Researcher: The target is a bacterial SCP2 sterol-binding domain-containing protein: MNSARLNTIDEVIASMPQRFQPEASRKLQADFQWQISGPGGRNFCLRVNDGSLQVVDGLVPEPSVTFSTDDVTYLRLVNGDIKGMTAILTRKLTMRGSIYLASKMDVIFK

The starting binder is a nanobody: QVQLVESGGGLVQPGGSLRLSCAASGFTFDDDLMNWVRQPPGKGLEWVSGIFLRSPFPTYADSVEGRFTIIRDNDKKMVYLQMTSLKTEDTAVYYCARYYSDDDGGPRYHEGQGTQVTVSS

The predicted pose of the binder on its target:
């Protein structure tokens, strides 16, 4: 299956069940909160529980890690146009909370 | 007090190799993202490589992938950058940098004083 470029955040969210790697999430319980600003942005949480994924609209009360970025940067990140660490160092992406759990995003979601 | 001390820089010919070291102290060396960043002459900072101290998965900038290897030794509180197939464009001051969450969960960033790498014929 060829990867297609994703042009909207709704397309990214709709793709999450296919991108989710259940085996990589064994024994993991984490809420990955995304706060995406801009005209095409929205808040959503990727709730991972031991091989299961739930996409929750909006904000959850106590996320394990919160990522904040704008809609343009988010699409660049998911399309591979910019590395996450470059976005962090140029202040296009901020991260609060567990560094270890943040590291799991690239393993759990392809 | 957090300290990051880089060493191992020097003058090397194109195609050569160097290994940079970063000695860390003043923090637990547990749940951090350790990075190498560089500043080429007359340019801004450029991210090179990173490794989470609790994960085996290093990351690299496209320009160095396949040539550089980031290595961590948590017991010795050391991070290394093994550089091979060096090019003149790799000439820069290289900094070891720590990205971590403070007690309030907020992101913090700290870098050392740097070590010079010069790749020249």
């Amino acid at each position: 299956m060829n990867s297609a470029r994703l042009n909207t955040i709704d397309e990214v969210i709709a793709s999450m069940p296919q991108r989710f790697q259940p085996e990589a999430s064994r024994k993991l319980q984490a809420d990955f909160q995304w706060q995406i600003s801009g005209p095409g942005g929205r808040n959503f949480c990727l709730r991972v529980n031991d091989g299961s994924l739930q996409v929750v609209d909006g904000l959850v009360p106590e996320p394990s890690v919160t990522f904040s970025t704008d809609d343009v940067t988010y699409l660049r990140l998911v399309n591979g146009d910019i590395k996450g660490m470059t976005a962090i160092l140029t202040r296009k992406l901020t991260m609060r909370g567990s560094i270890y759990l943040a590291s799991k995003m690239d393993v759990i979601f392809k | 007090q957090v300290q990051l001390v880089e060493s191992g820089g020097g003058l090397v010919q194109p195609g050569g190799s160097l290994r940079l070291s970063c000695a860390a102290s003043g923090f637990t060396f547990d749940d951090d993202l350790m990075n190498w960043v560089r500043q080429p002459p007359g340019k801004g900072l450029e991210w090179v490589s990173g490794i989470f101290l609790r994960s085996p998965f290093p990351t690299y900038a496209d320009s160095v992938e396949g040539r550089f290897t980031i290595i961590r030794d948590n017991d010795k509180k050391m991070v290394y950058l093994q550089m091979t197939s060096l090019k003149t464009e790799d000439t820069a001051v290289y900094y070891c940098a720590r990205y971590y969450s403070d007690d309030d969960g907020g992101p913090r960033y700290h870098e050392g004083q740097g070590t010079q790498v010069t790749v020249s014929s």

Numbering each chain sequentially, where do they meet?

Modeller: The structures and binding effects, however plausible, are computed rather than measured. The site is mostly helical. Binder Leu33, Trp47, Tyr99 and Tyr109 cover a hydrophobic patch formed by target Met85, Ile88, Leu89, Met95 and Ile99. The nanobody's CDR3 loop hydrogen-bonds to target Arg96 and Gly97, and its Asp62 forms a salt bridge with target Lys83.

Researcher: Binder Phe57 grazes target Val107, Pro107 grazes target Met95 and Arg96, and Tyr109 rests on target Leu89. Do F57Y, P107G and Y109F improve or worsen binding?

Modeller: They improve predicted binding, so this mutant becomes the template, the design that further mutations build on. Tyr57 packs against target Val107, Gly107 makes a backbone hydrogen bond with target Met95, and Phe109 covers target Met85, Ile88 and Leu89, although binder Asp31 loses its bond to target Tyr100. Glycine supplies the backbone NH that proline lacks, and phenylalanine suits a greasy surface, so either may contribute.

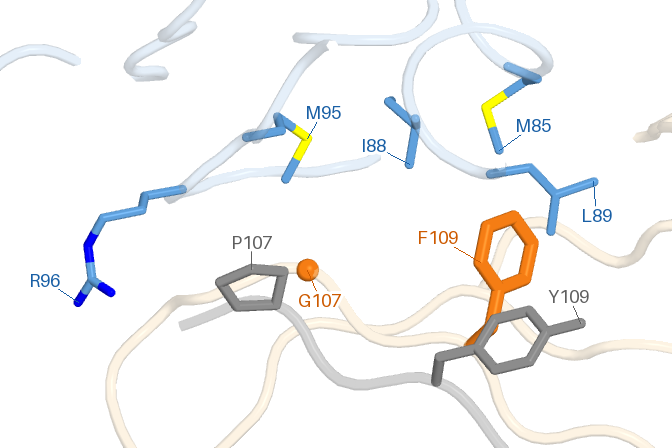
Y109F and P107G, with old side chains gray and new ones orange, beside target Met85, Ile88, Leu89, Met95 and Arg96 in blue. In every panel, a dashed line is a polar contact in that particular model; the text counts only contacts that most of the models share.

Researcher: Binder Leu53 has no steady contact, and Gly106 skims target Met95 and Arg96. Should L53F with G106D count as a gain-of-binding mutant?

Modeller: Yes, it gains predicted binding and becomes the template. Asp106 lies against target Arg96 and forms a salt bridge. That charge pairing is the likelier cause, since Phe53 finds no partner.

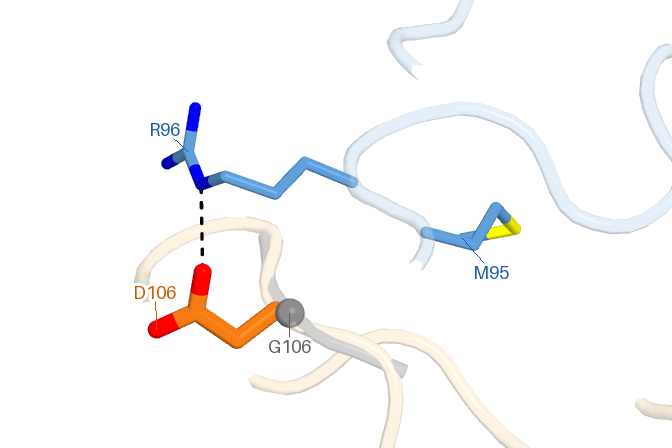
G106D beside target Met95 and Arg96.

Researcher: Binder Asp31 brushes target Ile99 and Tyr100, Asn35 brushes target Met85, and Gly105 pairs backbones with target Gly97. Would you anticipate weaker binding from D31Y, N35Q and G105L?

Modeller: Yes, far weaker binding is expected. Tyr31 and Gln35 remain marginal, while Leu105 loses the backbone bond, which shifts to binder Asp102. Binder Tyr99 and Phe109 both leave target Met85, suggesting that the loop sits differently.

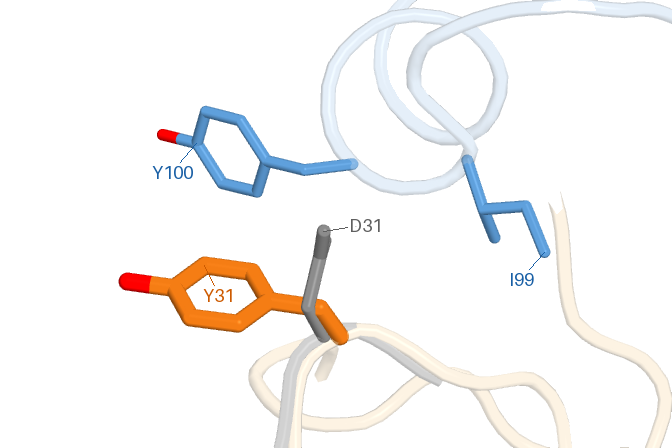
D31Y beside target Ile99 and Tyr100.

Researcher: Binder Asp106 pairs with target Arg96, and Phe109 covers target Met85, Ile88 and Leu89. Would D106N with F109Y be worth keeping?

Modeller: No, predicted binding declines. Asn106 trades the salt bridge for a hydrogen bond, and Tyr109 loses target Ile88. The added hydroxyl may suit this hydrophobic patch poorly.

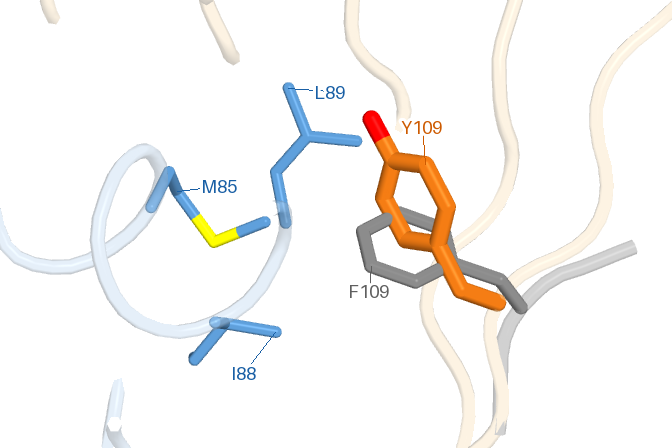
F109Y beside target Met85, Ile88 and Leu89.

Researcher: Do D30E, F52L, S101V and D106N help or hurt? Binder Asp30 has no steady partner, Phe52 contacts target Ile99 and Tyr100, Ser101 touches target Ile99 and bonds to target Gly97, and Asp106 holds target Arg96.

Modeller: Neither; the prediction looks neutral, and the template stays. Leu52 retains target Tyr100, Val101 retains only target Ile99, and Asn106 both packs against and hydrogen-bonds to target Arg96. New packing between binder Tyr99 and target Met95 may offset the losses, so the salt bridge appears dispensable here.

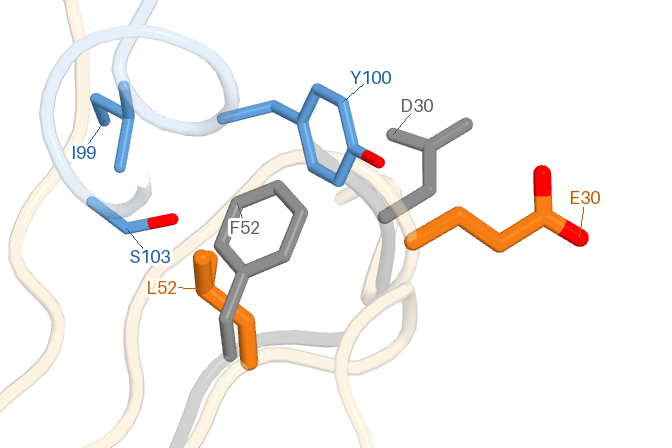
F52L and D30E, shown with target Ile99, Tyr100 and Ser103.

Researcher: Binder Phe52 and Ser101 have those same partners, Gly105 bonds to target Gly97, and Phe109 covers the hydrophobic patch. Do F52Y, S101R, G105K and F109I amount to a gain?

Modeller: No, the mutant loses predicted binding. Tyr52, Arg101 and Lys105 preserve the old contacts, but Ile109 reaches only target Leu89, and binder Leu45 and Asp106 lose packing. Thinner hydrophobic coverage is a plausible cause.

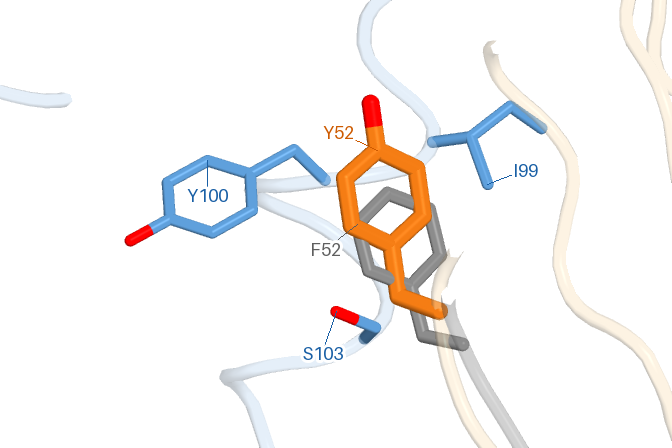
F52Y beside target Ile99, Tyr100 and Ser103.

Researcher: Would you expect F52L, P56S, P58T and S101T to bind less well? Neither proline has a steady contact, Phe52 lies on target Ile99 and Tyr100, and Ser101 meets target Gly97 and Ile99.

Modeller: No, better binding is expected, and this becomes the template. Leu52 keeps target Tyr100, and Thr101 keeps the bond to target Gly97. Ser56 and Thr58 make no lasting contact, but between them binder Tyr57 now packs against target Ser103 and hydrogen-bonds to target Asp106. Removing the rigid prolines may let it settle there.

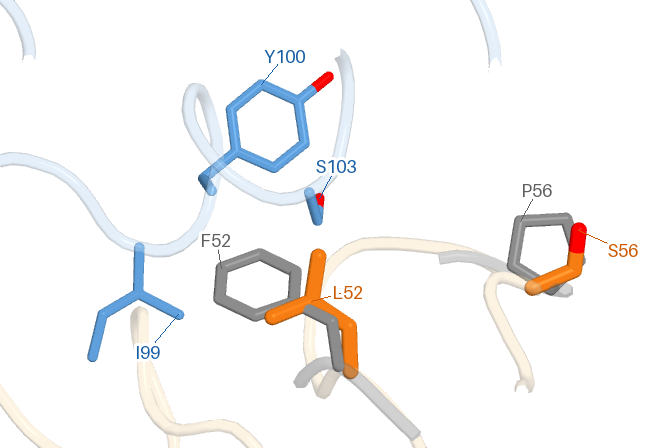
F52L and P56S, shown with target Ile99, Tyr100 and Ser103.

Researcher: Binder Thr101 and Gly107 bond to the backbones of target Gly97 and Met95 respectively, and Phe109 spans target Met85, Ile88 and Leu89. Are T101L, G107T and F109W worth adopting?

Modeller: Not especially; predicted binding barely changes, so the template stays. Trp109 spans the same residues, and Thr107 still bonds to target Met95 while packing against it and target Ile99. That may balance Leu101's lost hydrogen bond and reduced packing by binder Leu45 and Asp106.

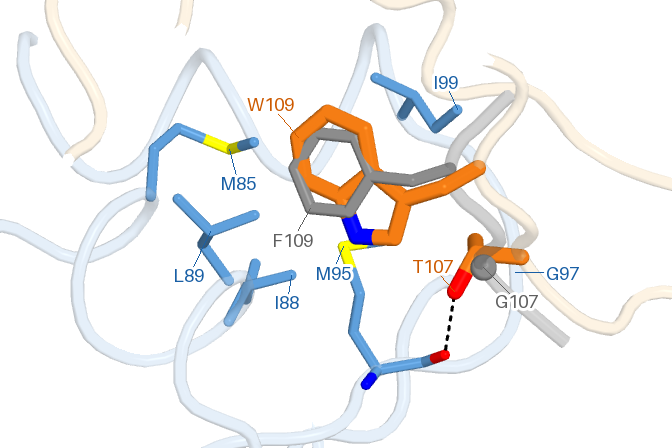
F109W and G107T beside target Met85, Ile88, Leu89, Met95, Gly97 and Ile99.

Researcher: Binder Arg54 rests on target Tyr100, the binder's own Tyr100 grazes target Ile99, and its Asp106 and Gly107 hold target Arg96 and Met95. Do R54E, Y100I, D106E and G107D improve or worsen binding?

Modeller: They greatly worsen predicted binding. Glu54 only grazes its partner, Ile100 stays marginal, and Glu106 disengages, although Asp107 still bonds to target Met95. Negative charge alone seems insufficient to hold target Arg96, and a carboxylate against methionine may be costly.

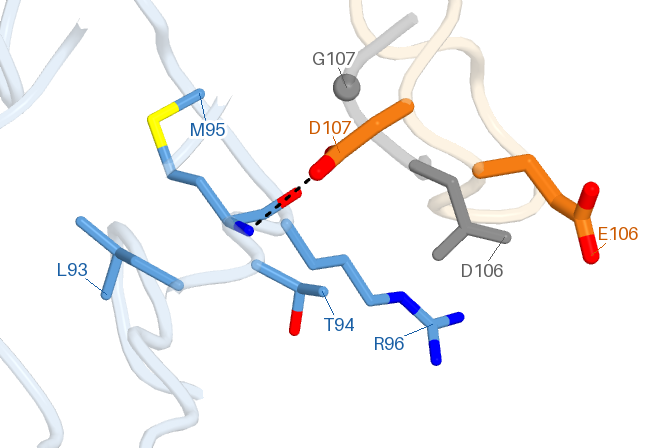
G107D and D106E beside target Leu93, Thr94, Met95 and Arg96.

Researcher: Binder Phe53 has no steady partner, and Thr101 bonds to target Gly97. Is F53G with T101V a gain-of-binding mutant?

Modeller: No, it loses predicted binding. Val101 lacks the hydroxyl for that bond and packs against target Ile99 instead. Earlier mutants lose the bond without a net penalty, so the contacts don't fully explain this. Gly53 may loosen its loop.

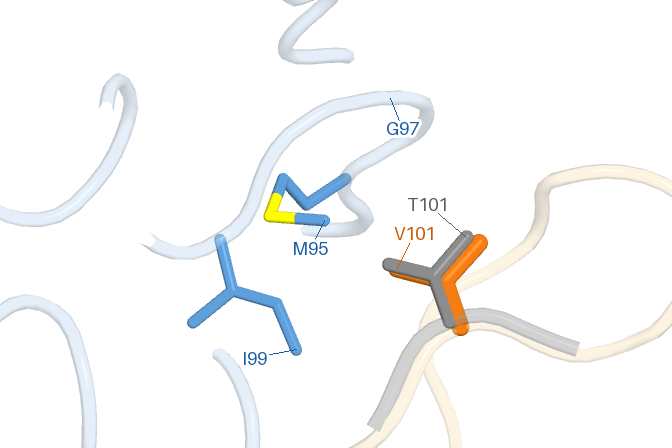
T101V beside target Met95, Gly97 and Ile99.

Researcher: Would you anticipate weaker binding with R54Y, Y100F, G105D and D106I? In that order, the old residues lie on target Tyr100, graze Ile99, bond to Gly97 and pair with Arg96.

Modeller: Yes, weaker binding is predicted. Tyr54 loses its partner, and Ile106 touches target Arg96 without a salt bridge; both losses probably matter. Phe100 stays marginal and Asp105 keeps the bond to target Gly97, while binder Thr101 loses its own.

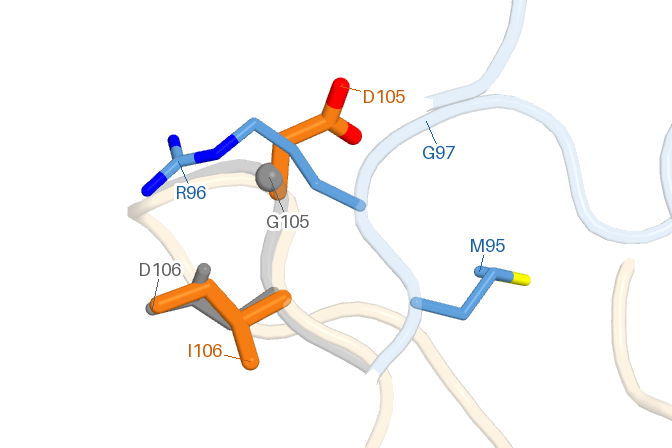
G105D and D106I beside target Met95, Arg96 and Gly97.

Researcher: Binder Asp31 skims target Ile99 and Tyr100, Asp106 pairs with target Arg96, and Phe109 covers the patch. Would D31Y, D106I and F109M be worth keeping?

Modeller: No, modelled binding declines. Tyr31 adds no firm contact, Ile106 again gives up the salt bridge, and Met109 merely brushes target Met85 and Leu89. A flexible chain seems a poor substitute for the broad ring.

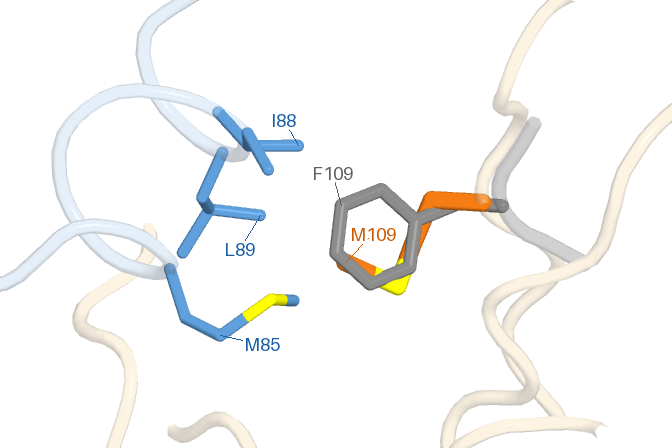
F109M beside target Met85, Ile88 and Leu89.

Researcher: Do D106Y and G107L help or hurt? The old residues make the salt bridge to target Arg96 and the backbone bond to target Met95.

Modeller: They hurt predicted binding severely. Tyr106 keeps only packing. Leu107 retains the bond and contacts target Ile88, Met95 and Ile99, but binder Tyr99 loses target Ile99, and Phe109 loses target Met85 and Ile88. The leucine may gain its contacts by crowding out these rings.

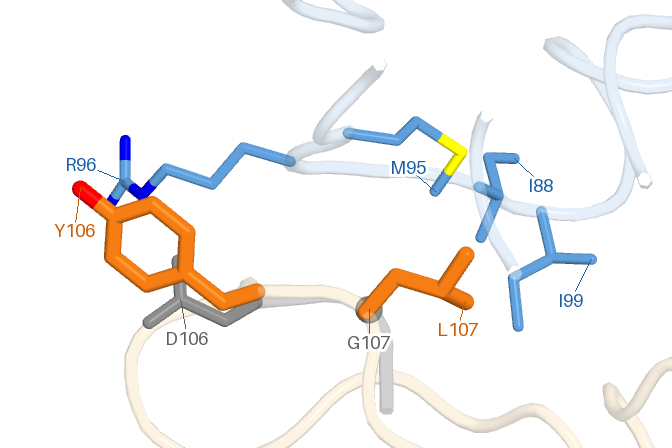
G107L and D106Y beside target Ile88, Met95, Arg96 and Ile99.

Researcher: Binder Asn35 grazes target Met85, and Tyr99 contacts target Met85, Ile88, Met95 and Ile99. Should N35E with Y99F be considered a gain?

Modeller: No, the predicted loss is large. Glu35 reaches target Leu89 and forms a salt bridge with target Arg91, yet Phe99 loses target Met85. Binder Val37 and Leu45 also leave target Leu89, and Trp47 leaves target Lys83. The new charge may pull the framework out of position.

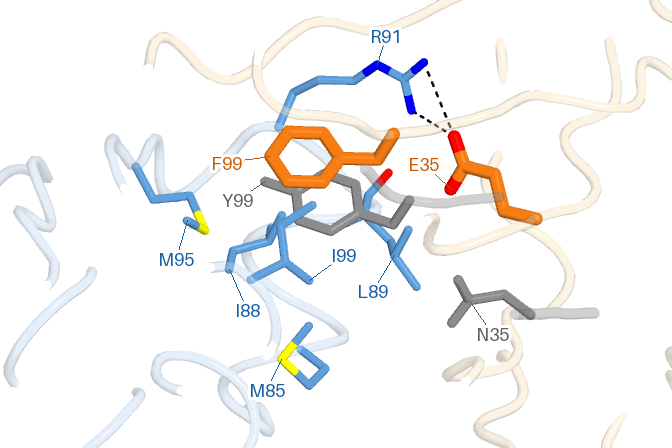
Y99F and N35E beside target Met85, Ile88, Leu89, Arg91, Met95 and Ile99.

Researcher: Binder Tyr57 meets target Ser103 and Asp106, and Tyr99 sits in the patch. Would Y57R with Y99M bind less well than the template?

Modeller: Yes, much weaker binding is expected. Arg57 abandons both partners, including the hydrogen bond, for target Val107. Met99 keeps the same neighbours, so the contacts point toward position 57, though losing the ring at 99 could also matter.

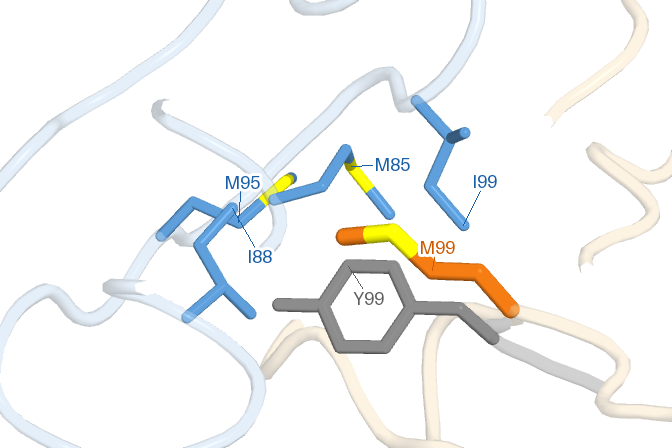
Y99M beside target Met85, Ile88, Met95 and Ile99.

Researcher: Binder Thr28 and Asp30 lack steady contacts, Arg54 lies on target Tyr100, and Phe109 covers the patch. Are T28N, D30E, R54D and F109L worth adopting?

Modeller: No, predicted binding falls sharply. Asn28, Glu30 and Asp54 hold nothing steadily, and Leu109 only skims target Met85 and Leu89. Binder Phe53 picks up target Tyr100, but binder Leu33 and Val37 slip off the patch. Weakened hydrophobic packing probably contributes.

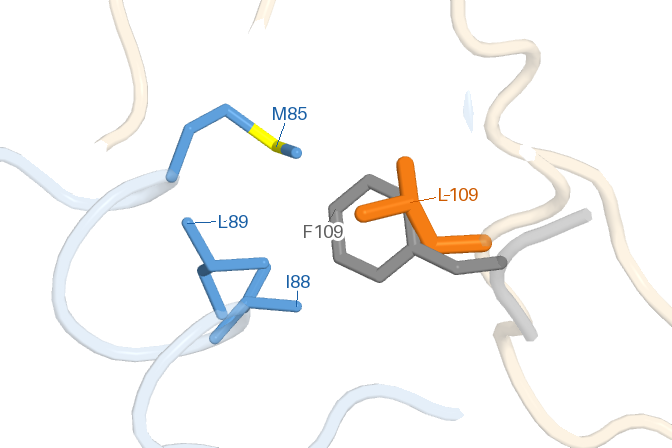
F109L beside target Met85, Ile88 and Leu89.

Researcher: Which design is best overall?

Modeller: The template carrying F52L, L53F, P56S, F57Y, P58T, S101T, G106D, P107G and Y109F. Its interface is confidently modelled, and it is predicted to bind far better than the start: QVQLVESGGGLVQPGGSLRLSCAASGFTFDDDLMNWVRQPPGKGLEWVSGILFRSSYTTYADSVEGRFTIIRDNDKKMVYLQMTSLKTEDTAVYYCARYYTDDDGDGRFHEGQGTQVTVSS

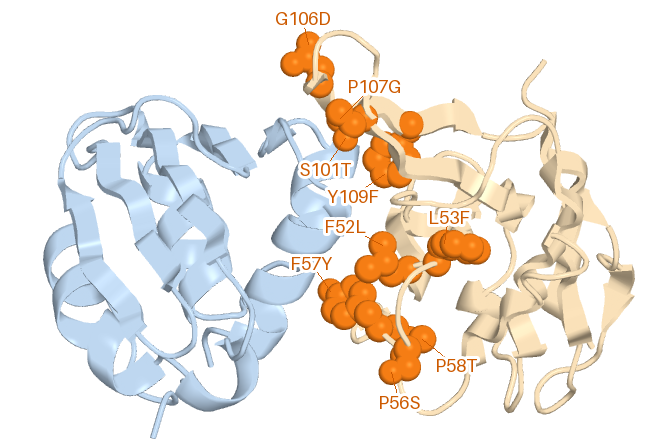
The whole final complex, with the target pale blue, the binder pale orange and side chains that differ from the start as orange spheres.

Researcher: What does this target want from a binder?

Modeller: The mutations come in groups, so individual preferences are inferences. The predictions favor aromatic cover of the hydrophobic patch: tyrosine at binder position 99 and phenylalanine, or perhaps tryptophan, at 109, supported by Leu33, Val37, Leu45 and Trp47.

Along target Met95 to Gly97, they favor backbone bonds from binder Gly105 and Gly107, with threonine apparently tolerated at 107, and aspartate at 106 facing target Arg96. Elsewhere they favor binder Arg54 against target Tyr100, and Tyr57, without flanking prolines, against target Ser103 and Asp106.

They disfavor mutants with aliphatic residues at binder 109, acids at 35 or 54, larger residues at 105, or leucine or aspartate at 107. A new contact seems a poor bargain when it displaces existing hydrophobic packing.